Notes on a minibinder series against a bacterial pyrophosphokinase

The target is 2-amino-4-hydroxy-6-hydroxymethyldihydropteridine diphosphokinase from Alicyclobacillus.

Target sequence: MAHPLHDAYIGAGSNVGRRIVHLGRAMEGLRPLGELAAVSSVYETAPVGYLDQGDFLNLAVHLRTPLAPHELLRALLAIEAQAGRTREIRFGPRTLDLDLLLYDDLALDTPELTLPHPRMWQRAFVMVPLAELRPDGLAPTGETWAALAARLREKGEVHEVGRFW

Starting minibinder, the first working design: SKYLKIGEAHFESAKEELKNIDPKFVQKLRMLSMILIMDIAEHPDEDSNEEEAEKLLKKAEKEKSKTLVALMKKLKKLVKKVKKEMKAKKQ

A model of the two together, with the target as the first chain:
């Protein structure tokens, strides 16, 4: 019998170096953790005022996984560490962020992990790609994810770059 | 940017021919191809870009699919074109 699969939502971002390569490595690292049920378009976020950036490339992933929440978190941290360590013997910059956003309908608040991710609901670079995957999801405000993403997008620039998945 | 969308159109043009191939393999090849296109557009001076395109062609040849080989040969041409355009813009 297969282990039961849980619905996890993961945000992925990169703003240093070869950003799209780092996102590709993230997808390869996620592949053995379960079924990649859906992957959003890739988005680029420009800060207000055209600051020297560092623009992020962001995407969201719907992963169906047999891993428990803390096991999944540890796997995500391991993927991040590999991305940060691959080029240099000396300390290198962190080049990939993977955030566990949601895990089923679970609410957790531990020192290691808070679910739902506490800041996801205020971030266009999280909600815009995430709403692509589940536009009728409900946010704590009572808005659909689609409506929340649209509202957040009005306050900042989030540009669809394309899909690689 | 326009280069990921060009890559999307490239694969869409062959979508009917690709449906008879292992969808996981096609998806992986598609992802790697599109990563390469965007990487070249943003970092055209990297020496390895054309070598990566050749590696993708070799993967298609191992699959023994005339459709994938044709698609990757077109990708190699696209890679060279994008790289040339981006180097010209930097000059």
């Amino acid at each position: 019998m297969a282990h039961p699969l849980h619905d996890a939502y993961i945000g992925a971002g990169s703003n240093v170096g070869r950003r799209i390569v780092h996102l590709g490595r993230a997808m390869e690292g996620l592949r053995p953790l379960g079924e990649l049920a859906a992957v959003s378009s890739v988005y680029e976020t420009a800060p207000v005022g055209y600051l020297d950036q560092g623009d992020f490339l962001n995407l969201a992933v719907h992963l169906r996984t047999p891993l428990a929440p803390h096991e999944l978190l540890r796997a995500l941290l391991a993927i991040e560490a590999q991305a940060g360590r691959t080029r240099e013997i000396r300390f290198g910059p962190r080049t990939l962020d993977l955030d566990l956003l949601l895990y089923d309908d679970l609410a957790l608040d531990t020192p290691e992990l808070t679910l739902p991710h506490p800041r996801m609901w205020q971030r266009a670079f999280v909600m815009v790609p995430l709403a692509e995957l589940r536009p009728d999801g409900l946010a704590p405000t009572g808005e659909t994810w689609a409506a929340l993403a649209a509202r957040l997008r009005e306050k900042g620039e989030v540009h669809e770059v394309g899909r690689f998945w | 940017s326009k280069y990921l969308k060009i890559g999307e159109a490239h694969f869409e043009s062959a979508k009917e021919e690709l449906k008879n191939i292992d969808p996981k393999f096609v998806q992986k090849l598609r992802m790697l191809s599109m990563i390469l296109i965007m990487d070249i557009a943003e970092h055209p001076d990297e020496d390895s870009n054309e070598e990566e395109a050749e590696k993708l062609l070799k993967k298609a040849e191992k699959e023994k699919s005339k459709t994938l080989v044709a698609l990757m040969k077109k990708l190699k041409k696209l890679v060279k074109k994008v790289k040339k355009e981006m180097k010209a813009k930097k000059q």

Nothing here was measured at the bench: the structures and the binding outcomes alike are computational predictions.

1. The first candidate carries one substitution, Arg30Ile, in the middle of the binder's helix 2. In the working design, Arg30 only grazes the target's Arg163, Phe164 and Trp165, at the C-terminal end of the chain. The candidate is predicted to bind about as well as its parent, so the working design stays as it is. Ile30 finds no lasting contact of its own. Around it, the binder's Leu4 shifts from the target's Gly162 to Phe164, Ile35 gains Trp165, and His43 gains a hydrogen bond to the backbone of Gly17, while Met31 loses Met27 and Glu28. The likely reason for the level result is that the old side chain had little contact to lose and the new one adds none.

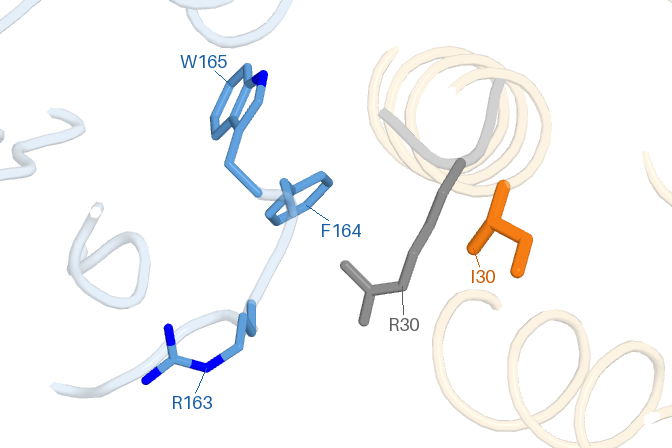
Close-up of Arg30Ile, with the old side chain in gray, the new one in orange and the target's Arg163, Phe164 and Trp165 in blue. In every panel, a dashed line is a polar contact in that particular model; some don't hold up in repeat predictions, and the text doesn't count them.

2. Next comes Met34Lys + Glu42His, both on helix 2. Met34 lies against the target's Phe164, and Glu42 forms a salt bridge with the target's Arg19. With both residues changed, the candidate is predicted to bind far worse, and it is set aside. The model no longer places the binder reliably on the target, so no new contacts can be read. A plausible reason is that lysine brings a charge to a greasy aromatic contact while histidine gives up a firm negative charge opposite an arginine. The two effects cannot be separated here.

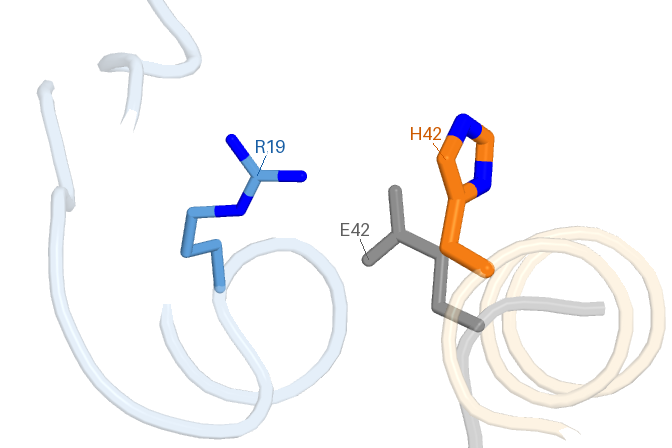
Close-up of Glu42His, with the target's Arg19.

3. This candidate combines Met31Lys + Asp39Gln, again on helix 2. Met31 is a broad contact, touching the target's Met27, Glu28, Phe164 and Trp165. Asp39 pairs its charge with the target's Arg18 and also rests on Val21. The pair is inferior by the score, and by a large margin; the working design is kept. Once more the predicted complex is too uncertain to show what Lys31 and Gln39 touch. The loss fits the chemistry: one change puts a charge among mostly nonpolar neighbors, and the other removes the charge that faces Arg18. Their shares remain unknown.

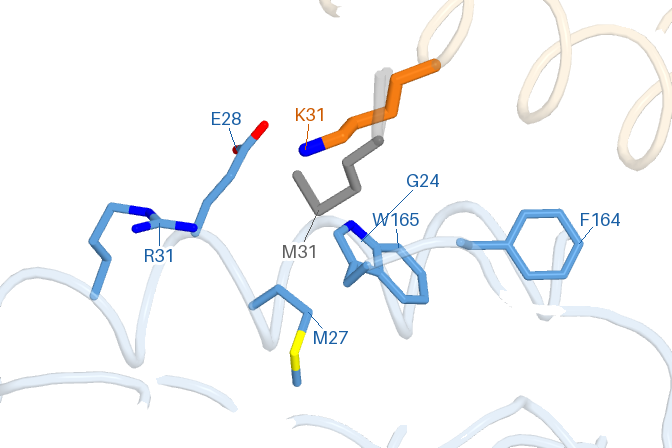
Close-up of Met31Lys, with the target's Gly24, Met27, Glu28, Arg31, Phe164 and Trp165.

4. Gln27Phe stands alone in this candidate. Gln27 sits near the start of helix 2, against the target's Trp165. The substitution is predicted to leave binding essentially unchanged and is not carried forward. Phe27 keeps Trp165 and adds the target's Arg31 and Leu36. Nearby, the binder's Arg30 now packs against Phe164 and hydrogen-bonds to the backbone of Arg163, and Leu4 trades Gly162 for Phe164, but Met31 loses its hold on Phe164. Perhaps the wider aromatic contact is offset by what Met31 gives up.

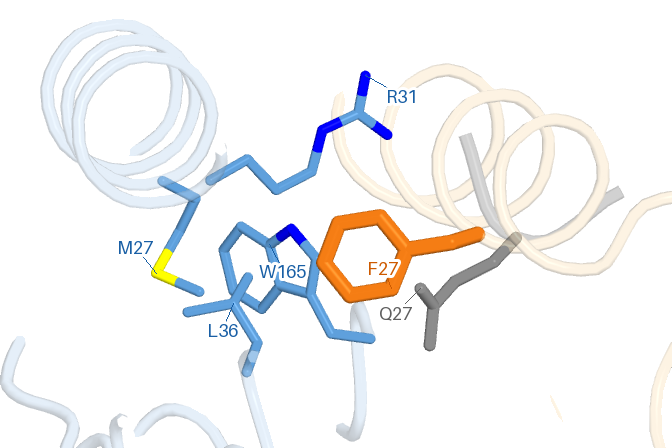
Close-up of Gln27Phe, with the target's Met27, Arg31, Leu36 and Trp165.

5. Here the substitution is Ser48Gln, on helix 3 at the edge of the interface. Ser48 makes only a marginal contact with the target's Arg18. The score hardly moves, and the working design stands. Gln48 has the same slight contact with Arg18 as the serine had. Both side chains are polar and uncharged, so a longer version of the same character probably changes little at this edge.

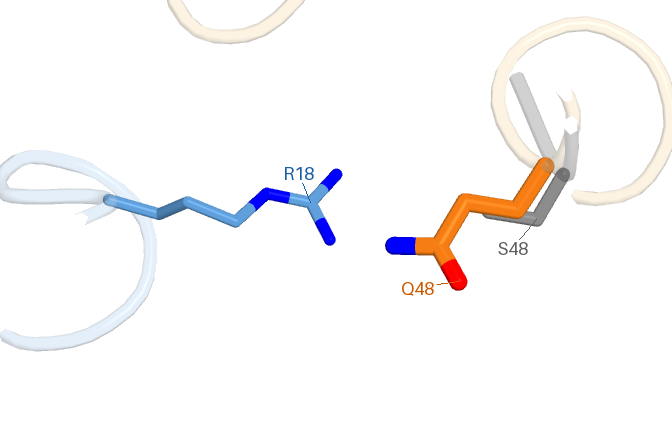
Close-up of Ser48Gln, with the target's Arg18.

6. Position 30 on helix 2 returns with Arg30Tyr. As before, Arg30 has only passing contact with the target's Arg163, Phe164 and Trp165. This candidate is predicted to bind better and becomes the working design. Tyr30 settles against Phe164, a firmer contact than the arginine made. An aromatic ring is a natural partner for another aromatic ring, which may explain why tyrosine helps where the nonaromatic isoleucine of the first candidate was neutral.

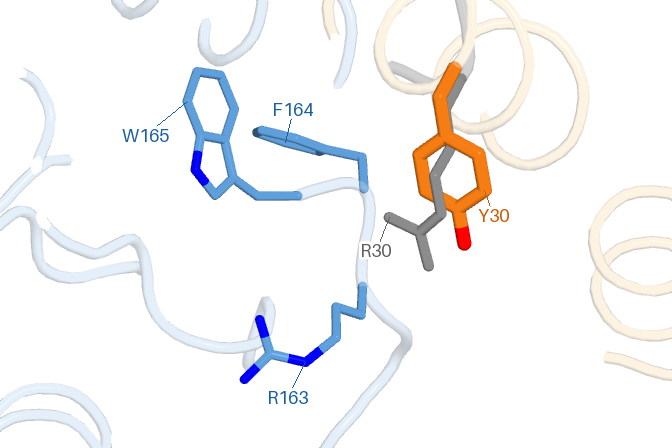
Close-up of Arg30Tyr, with the target's Arg163, Phe164 and Trp165.

7. Two helix 2 substitutions arrive together, Lys28Arg + Ile35Val. The binder's Lys28 forms a salt bridge with the target's Glu28, and Ile35 packs on Ile20, Val21 and Phe164. The pair is superior by the score, and both substitutions are carried forward. Arg28 keeps the salt bridge and adds packing against Glu28 and Arg31, although it now lies near the like charge of that target arginine. Val35 touches the same three residues as isoleucine did. The added contacts are all at position 28, which hints that the arginine matters more, but no candidate tests either change alone.

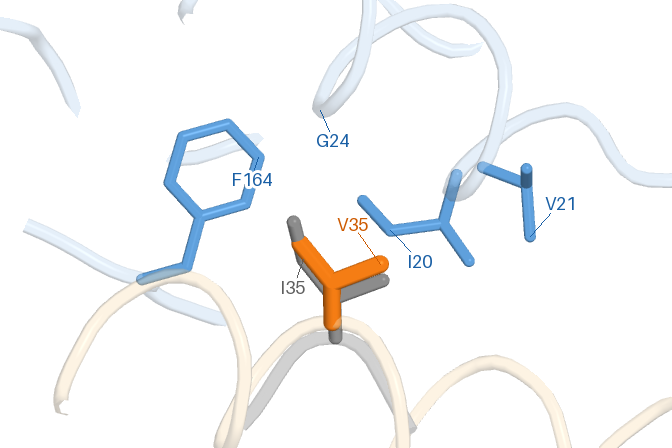
Close-up of Ile35Val, with the target's Ile20, Val21, Gly24 and Phe164.

8. Glu46Arg changes the loop that follows helix 2. In the working design, Glu46 packs on the target's Arg18 and forms a salt bridge with it. The substitution is predicted to weaken binding severely, and the working design is unchanged. The complex is not confidently modelled, so the contacts of Arg46 are unknown. Charge is the probable cause: an attractive pair becomes two positive side chains facing each other.

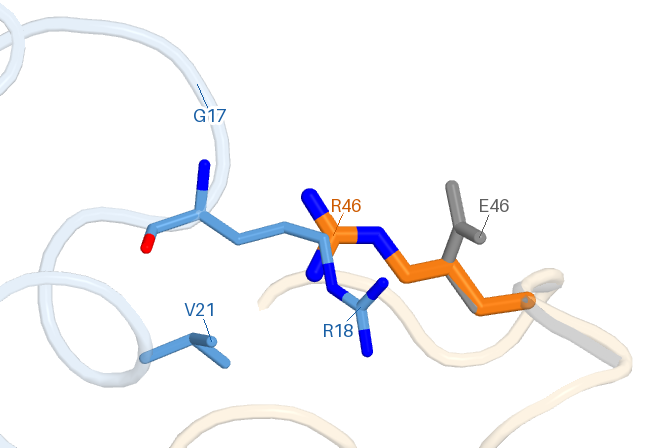
Close-up of Glu46Arg, the variant laid onto the earlier design's pose, with the target's Gly17, Arg18 and Val21.

9. Met38Tyr + Ser48Glu joins a helix 2 position to one on helix 3. Met38 rests on the target's Ile20, and Ser48 now hydrogen-bonds to Arg18. The predicted binding is about level with the working design, and neither substitution is kept. Tyr38 spreads over Ile20, Leu57, Val161 and Phe164, while Glu48 forms a salt bridge with Arg18. Leu4 also gains Phe164, and Tyr30 a hydrogen bond to the backbone of Arg163. Against this, Met31 loses Met27, Val35 loses Phe164, and Glu46 loses its salt bridge with Arg18. One reading is that the two glutamates compete for the same arginine, so that a new charge pair replaces an old one instead of adding to it.

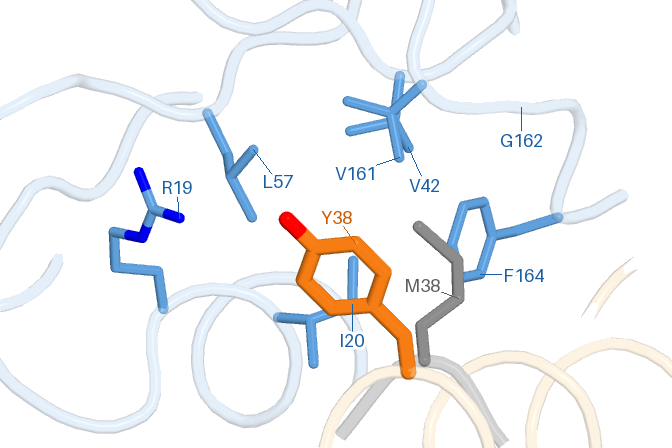
Close-up of Met38Tyr, with the target's Arg19, Ile20, Val42, Leu57, Val161, Gly162 and Phe164.

10. The next candidate holds Gln27Lys + Glu46Gln, one on helix 2 and one in the loop after it. Gln27 packs on the target's Trp165; Glu46 packs on Arg18 and forms a salt bridge with it. Together they are predicted to strengthen binding, and the candidate becomes the working design. Lys27 still lies on Trp165. Gln46 still packs on Arg18, with a hydrogen bond in place of the salt bridge. Elsewhere, Leu4 reaches Phe164, Tyr30 hydrogen-bonds to the backbone of Arg163, and Met38 adds Leu57. The direct contacts at the two changed positions do not explain the gain, and it cannot be assigned to either one. They do show that a neutral polar side chain can still engage Arg18 from position 46.

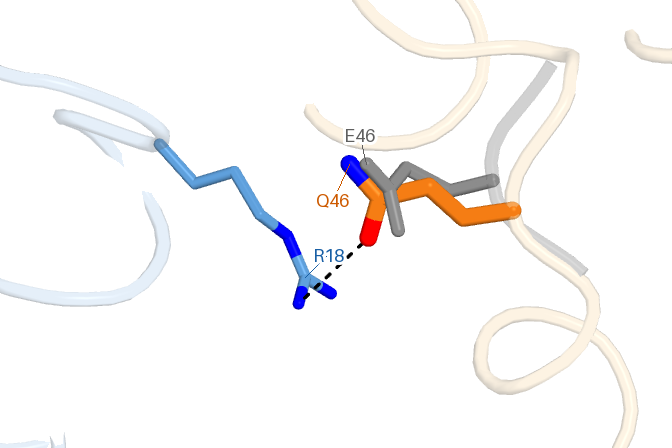
Close-up of Glu46Gln, with the target's Arg18.

11. Arg28Gln + Tyr30Arg alters two neighbors on helix 2. Arg28 packs on the target's Glu28 and Arg31 and holds a salt bridge with Glu28. Tyr30 packs on Phe164 and Trp165 and hydrogen-bonds to the backbone of Arg163. The candidate is inferior by the score, by a wide margin, and is dropped. Gln28 keeps the packing, with only a hydrogen bond to Glu28, and Arg30 falls back to slight contact with Arg163 and Phe164. Leu4 and Met38 lose Phe164, and Gln46 loses its hydrogen bond to Arg18. The likely cost is a charge pair and an aromatic contact lost at once, in proportions this pair cannot reveal.

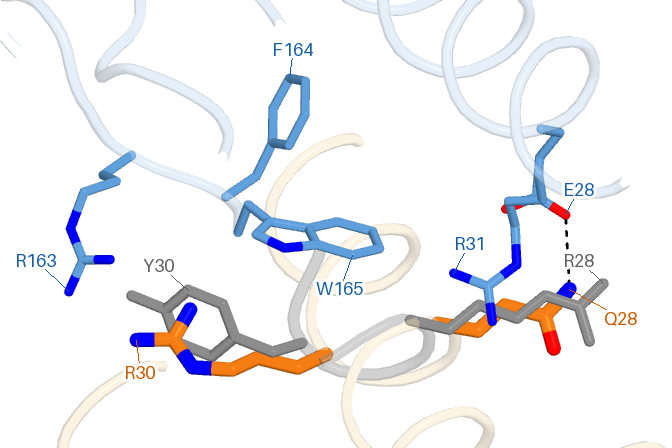
Close-up of Arg28Gln and Tyr30Arg, with the target's Glu28, Arg31, Arg163, Phe164 and Trp165.

12. Position 28 changes again in Arg28Asn + His43Glu, the second substitution lying in the loop after helix 2. Arg28 has the contacts just described, and His43 packs on the target's Arg18. This candidate, too, is predicted to bind far worse, so the working design remains. Asn28 makes no lasting contact with the target, and Glu43 has only a faint one with Arg18. Asparagine is short and uncharged, so it probably cannot replace the arginine's pairing with Glu28. How much the change at 43 contributes is unclear.

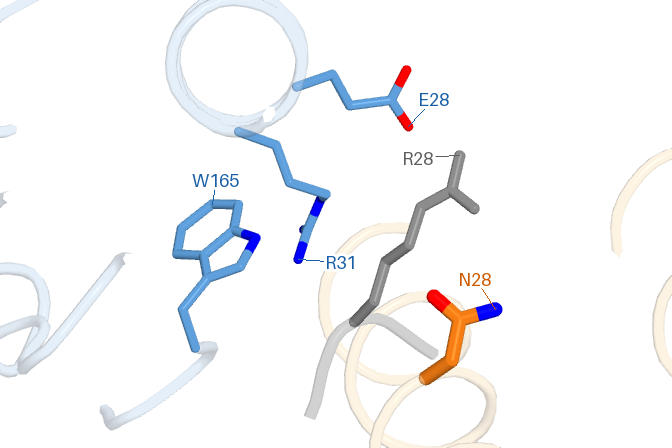
Close-up of Arg28Asn, with the target's Glu28, Arg31 and Trp165.

13. Leu4Met + Asp39Tyr touches helix 1 and helix 2. Leu4 packs on the target's Phe164; Asp39 rests on Val21 and forms a salt bridge with Arg18. Predicted binding falls sharply, and neither substitution is retained. The modelled complex is again too uncertain for the new contacts to be described. Tyrosine has no negative charge to offer Arg18, which may account for much of the loss, though the change at position 4 is not tested separately.

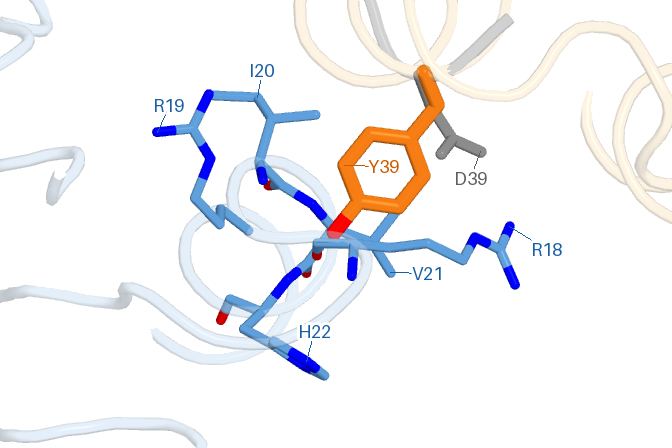
Close-up of Asp39Tyr, the variant laid onto the earlier design's pose, with the target's Arg18, Arg19, Ile20, Val21 and His22.

14. Leu4Trp is a single substitution on helix 1, where Leu4 packs on the target's Phe164. It is predicted to bind worse, though not drastically so, and the working design stays. Trp4 makes more contacts of its own, with Ile20, Val161, Gly162 and Arg163, plus a hydrogen bond to the backbone of Val161. Yet Phe164 is no longer among them, Tyr30 loses its hydrogen bond to the backbone of Arg163, Met31 loses Trp165, and Met38 loses Leu57. The larger side chain seems to gain locally at its neighbors' expense.

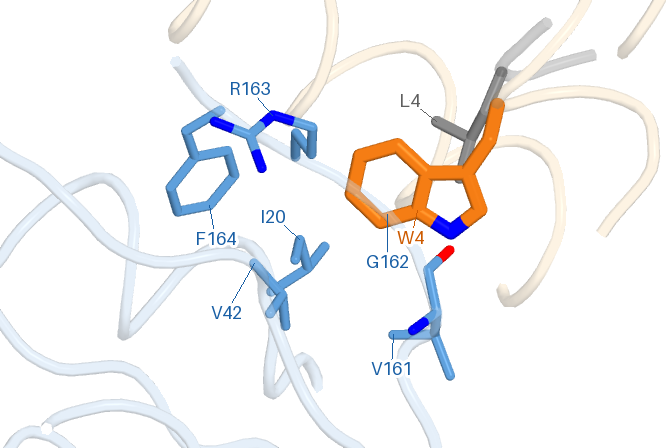
Close-up of Leu4Trp, with the target's Ile20, Val42, Val161, Gly162, Arg163 and Phe164.

15. Glu42Lys + His43Asp changes adjacent residues where helix 2 runs into the loop. Glu42 forms a salt bridge with the target's Arg19, and His43 packs on Arg18. The pair is predicted to weaken binding greatly and is rejected. No trustworthy placement of the binder emerges, so the new contacts stay unknown. Lysine at 42 would set like charge against Arg19, a reasonable cause of trouble, but the part played by Asp43 cannot be told.

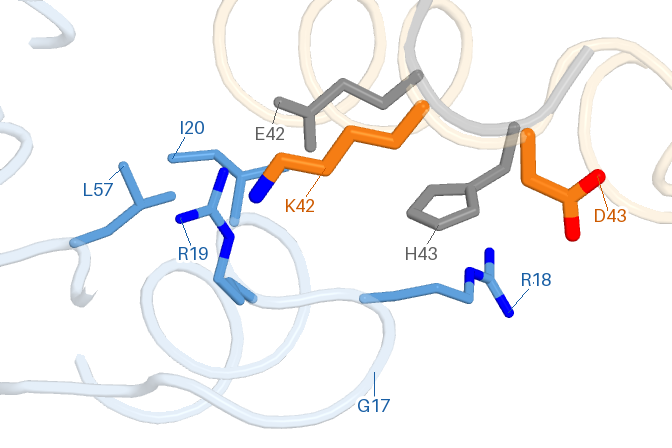
Close-up of Glu42Lys and His43Asp, the variant laid onto the earlier design's pose, with the target's Gly17, Arg18, Arg19, Ile20 and Leu57.

16. Leu4Phe + His43Gln pairs helix 1 with the loop after helix 2. Leu4 packs on the target's Phe164, and His43 on Arg18. By the score the candidate is far inferior, and the working design is kept. Phe4 packs on Gly162 and Arg163 instead of Phe164, while Gln43 still packs on Arg18. Met31 loses Trp165, and Met38 loses both Leu57 and Phe164. As with tryptophan, a bulkier ring at position 4 may disturb the residues beside it, but the paired change leaves this unproven.

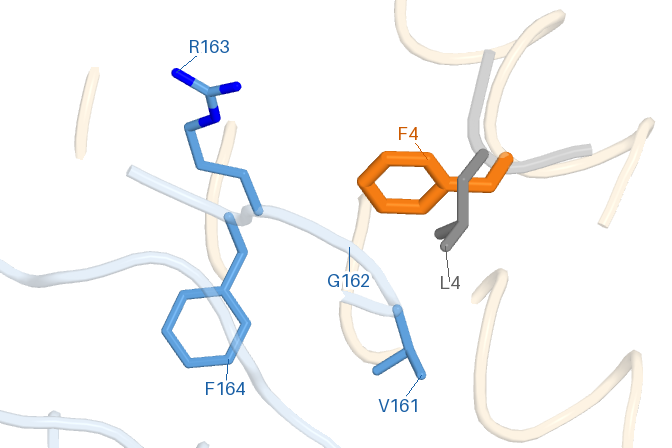
Close-up of Leu4Phe, with the target's Val161, Gly162, Arg163 and Phe164.

17. Tyr30Phe + Met31Leu changes two adjacent helix 2 residues. Tyr30 packs on the target's Phe164 and Trp165 and hydrogen-bonds to the backbone of Arg163; Met31 covers Met27, Glu28, Phe164 and Trp165. The candidate is predicted to bind far worse and is not carried forward. Phe30 packs on Arg163, Phe164 and Trp165 but has no hydroxyl, so the hydrogen bond is gone. Leu31 keeps every contact except Glu28. Leu4 also loses Phe164, and Val35 loses Val21. The missing hydrogen bond is a likely factor, though these modest changes do not fully explain so large a drop.

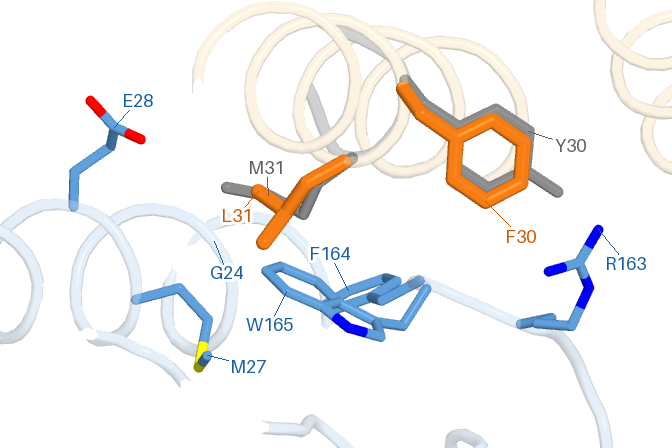
Close-up of Tyr30Phe and Met31Leu, with the target's Gly24, Met27, Glu28, Arg163, Phe164 and Trp165.

The best design overall is the tenth candidate, which differs from the start by Gln27Lys, Lys28Arg, Arg30Tyr, Ile35Val and Glu46Gln. It is predicted to bind far better than the starting design, and its interface is modelled with confidence.

Final sequence: SKYLKIGEAHFESAKEELKNIDPKFVKRLYMLSMVLIMDIAEHPDQDSNEEEAEKLLKKAEKEKSKTLVALMKKLKKLVKKVKKEMKAKKQ

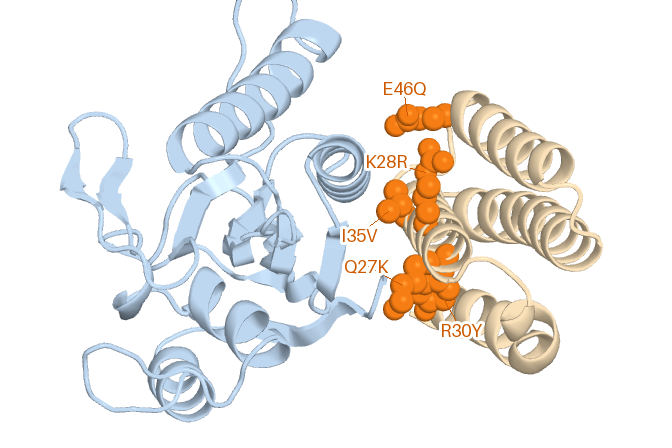
The whole final complex, with the target in pale blue, the binder in pale orange and the side chains that differ from the start as orange spheres.

What this target wants, as far as the predictions go, is a helix that meets two kinds of surface. The first is greasy and aromatic, centered on the target's Phe164 and Trp165, with Ile20, Val21, Met27, Leu57 and Val161 nearby. The predictions favor tyrosine at binder position 30, the clearest single gain, and nonpolar side chains at 31, 34, 35 and 38. Lysine at 31 or 34 appears only in pairs that fail badly, so a charge there is a poor bet. Position 4 favors leucine: tryptophan alone is worse, and phenylalanine and methionine appear only in losing pairs. Position 27 is more tolerant, since glutamine, phenylalanine and lysine all pack on Trp165.

The second surface is charged. The target's Arg18 and Arg19 favor acidic partners at binder positions 39 and 42, where every replacement tried belongs to a pair that loses heavily. Near Arg18, position 46 accepts glutamate or glutamine, but arginine is strongly disfavored. Position 48, at the edge, tolerates polar changes. The target's Glu28 favors a positive residue at binder position 28; arginine sits in the best design, while glutamine and asparagine occur in pairs that do far worse. Histidine at 43 is best left alone for now, because its replacements were never tested singly.

The broader lesson is to match charge with opposite charge, keep charges off the greasy patch, and judge a new side chain by what its neighbors lose as well as by what it touches.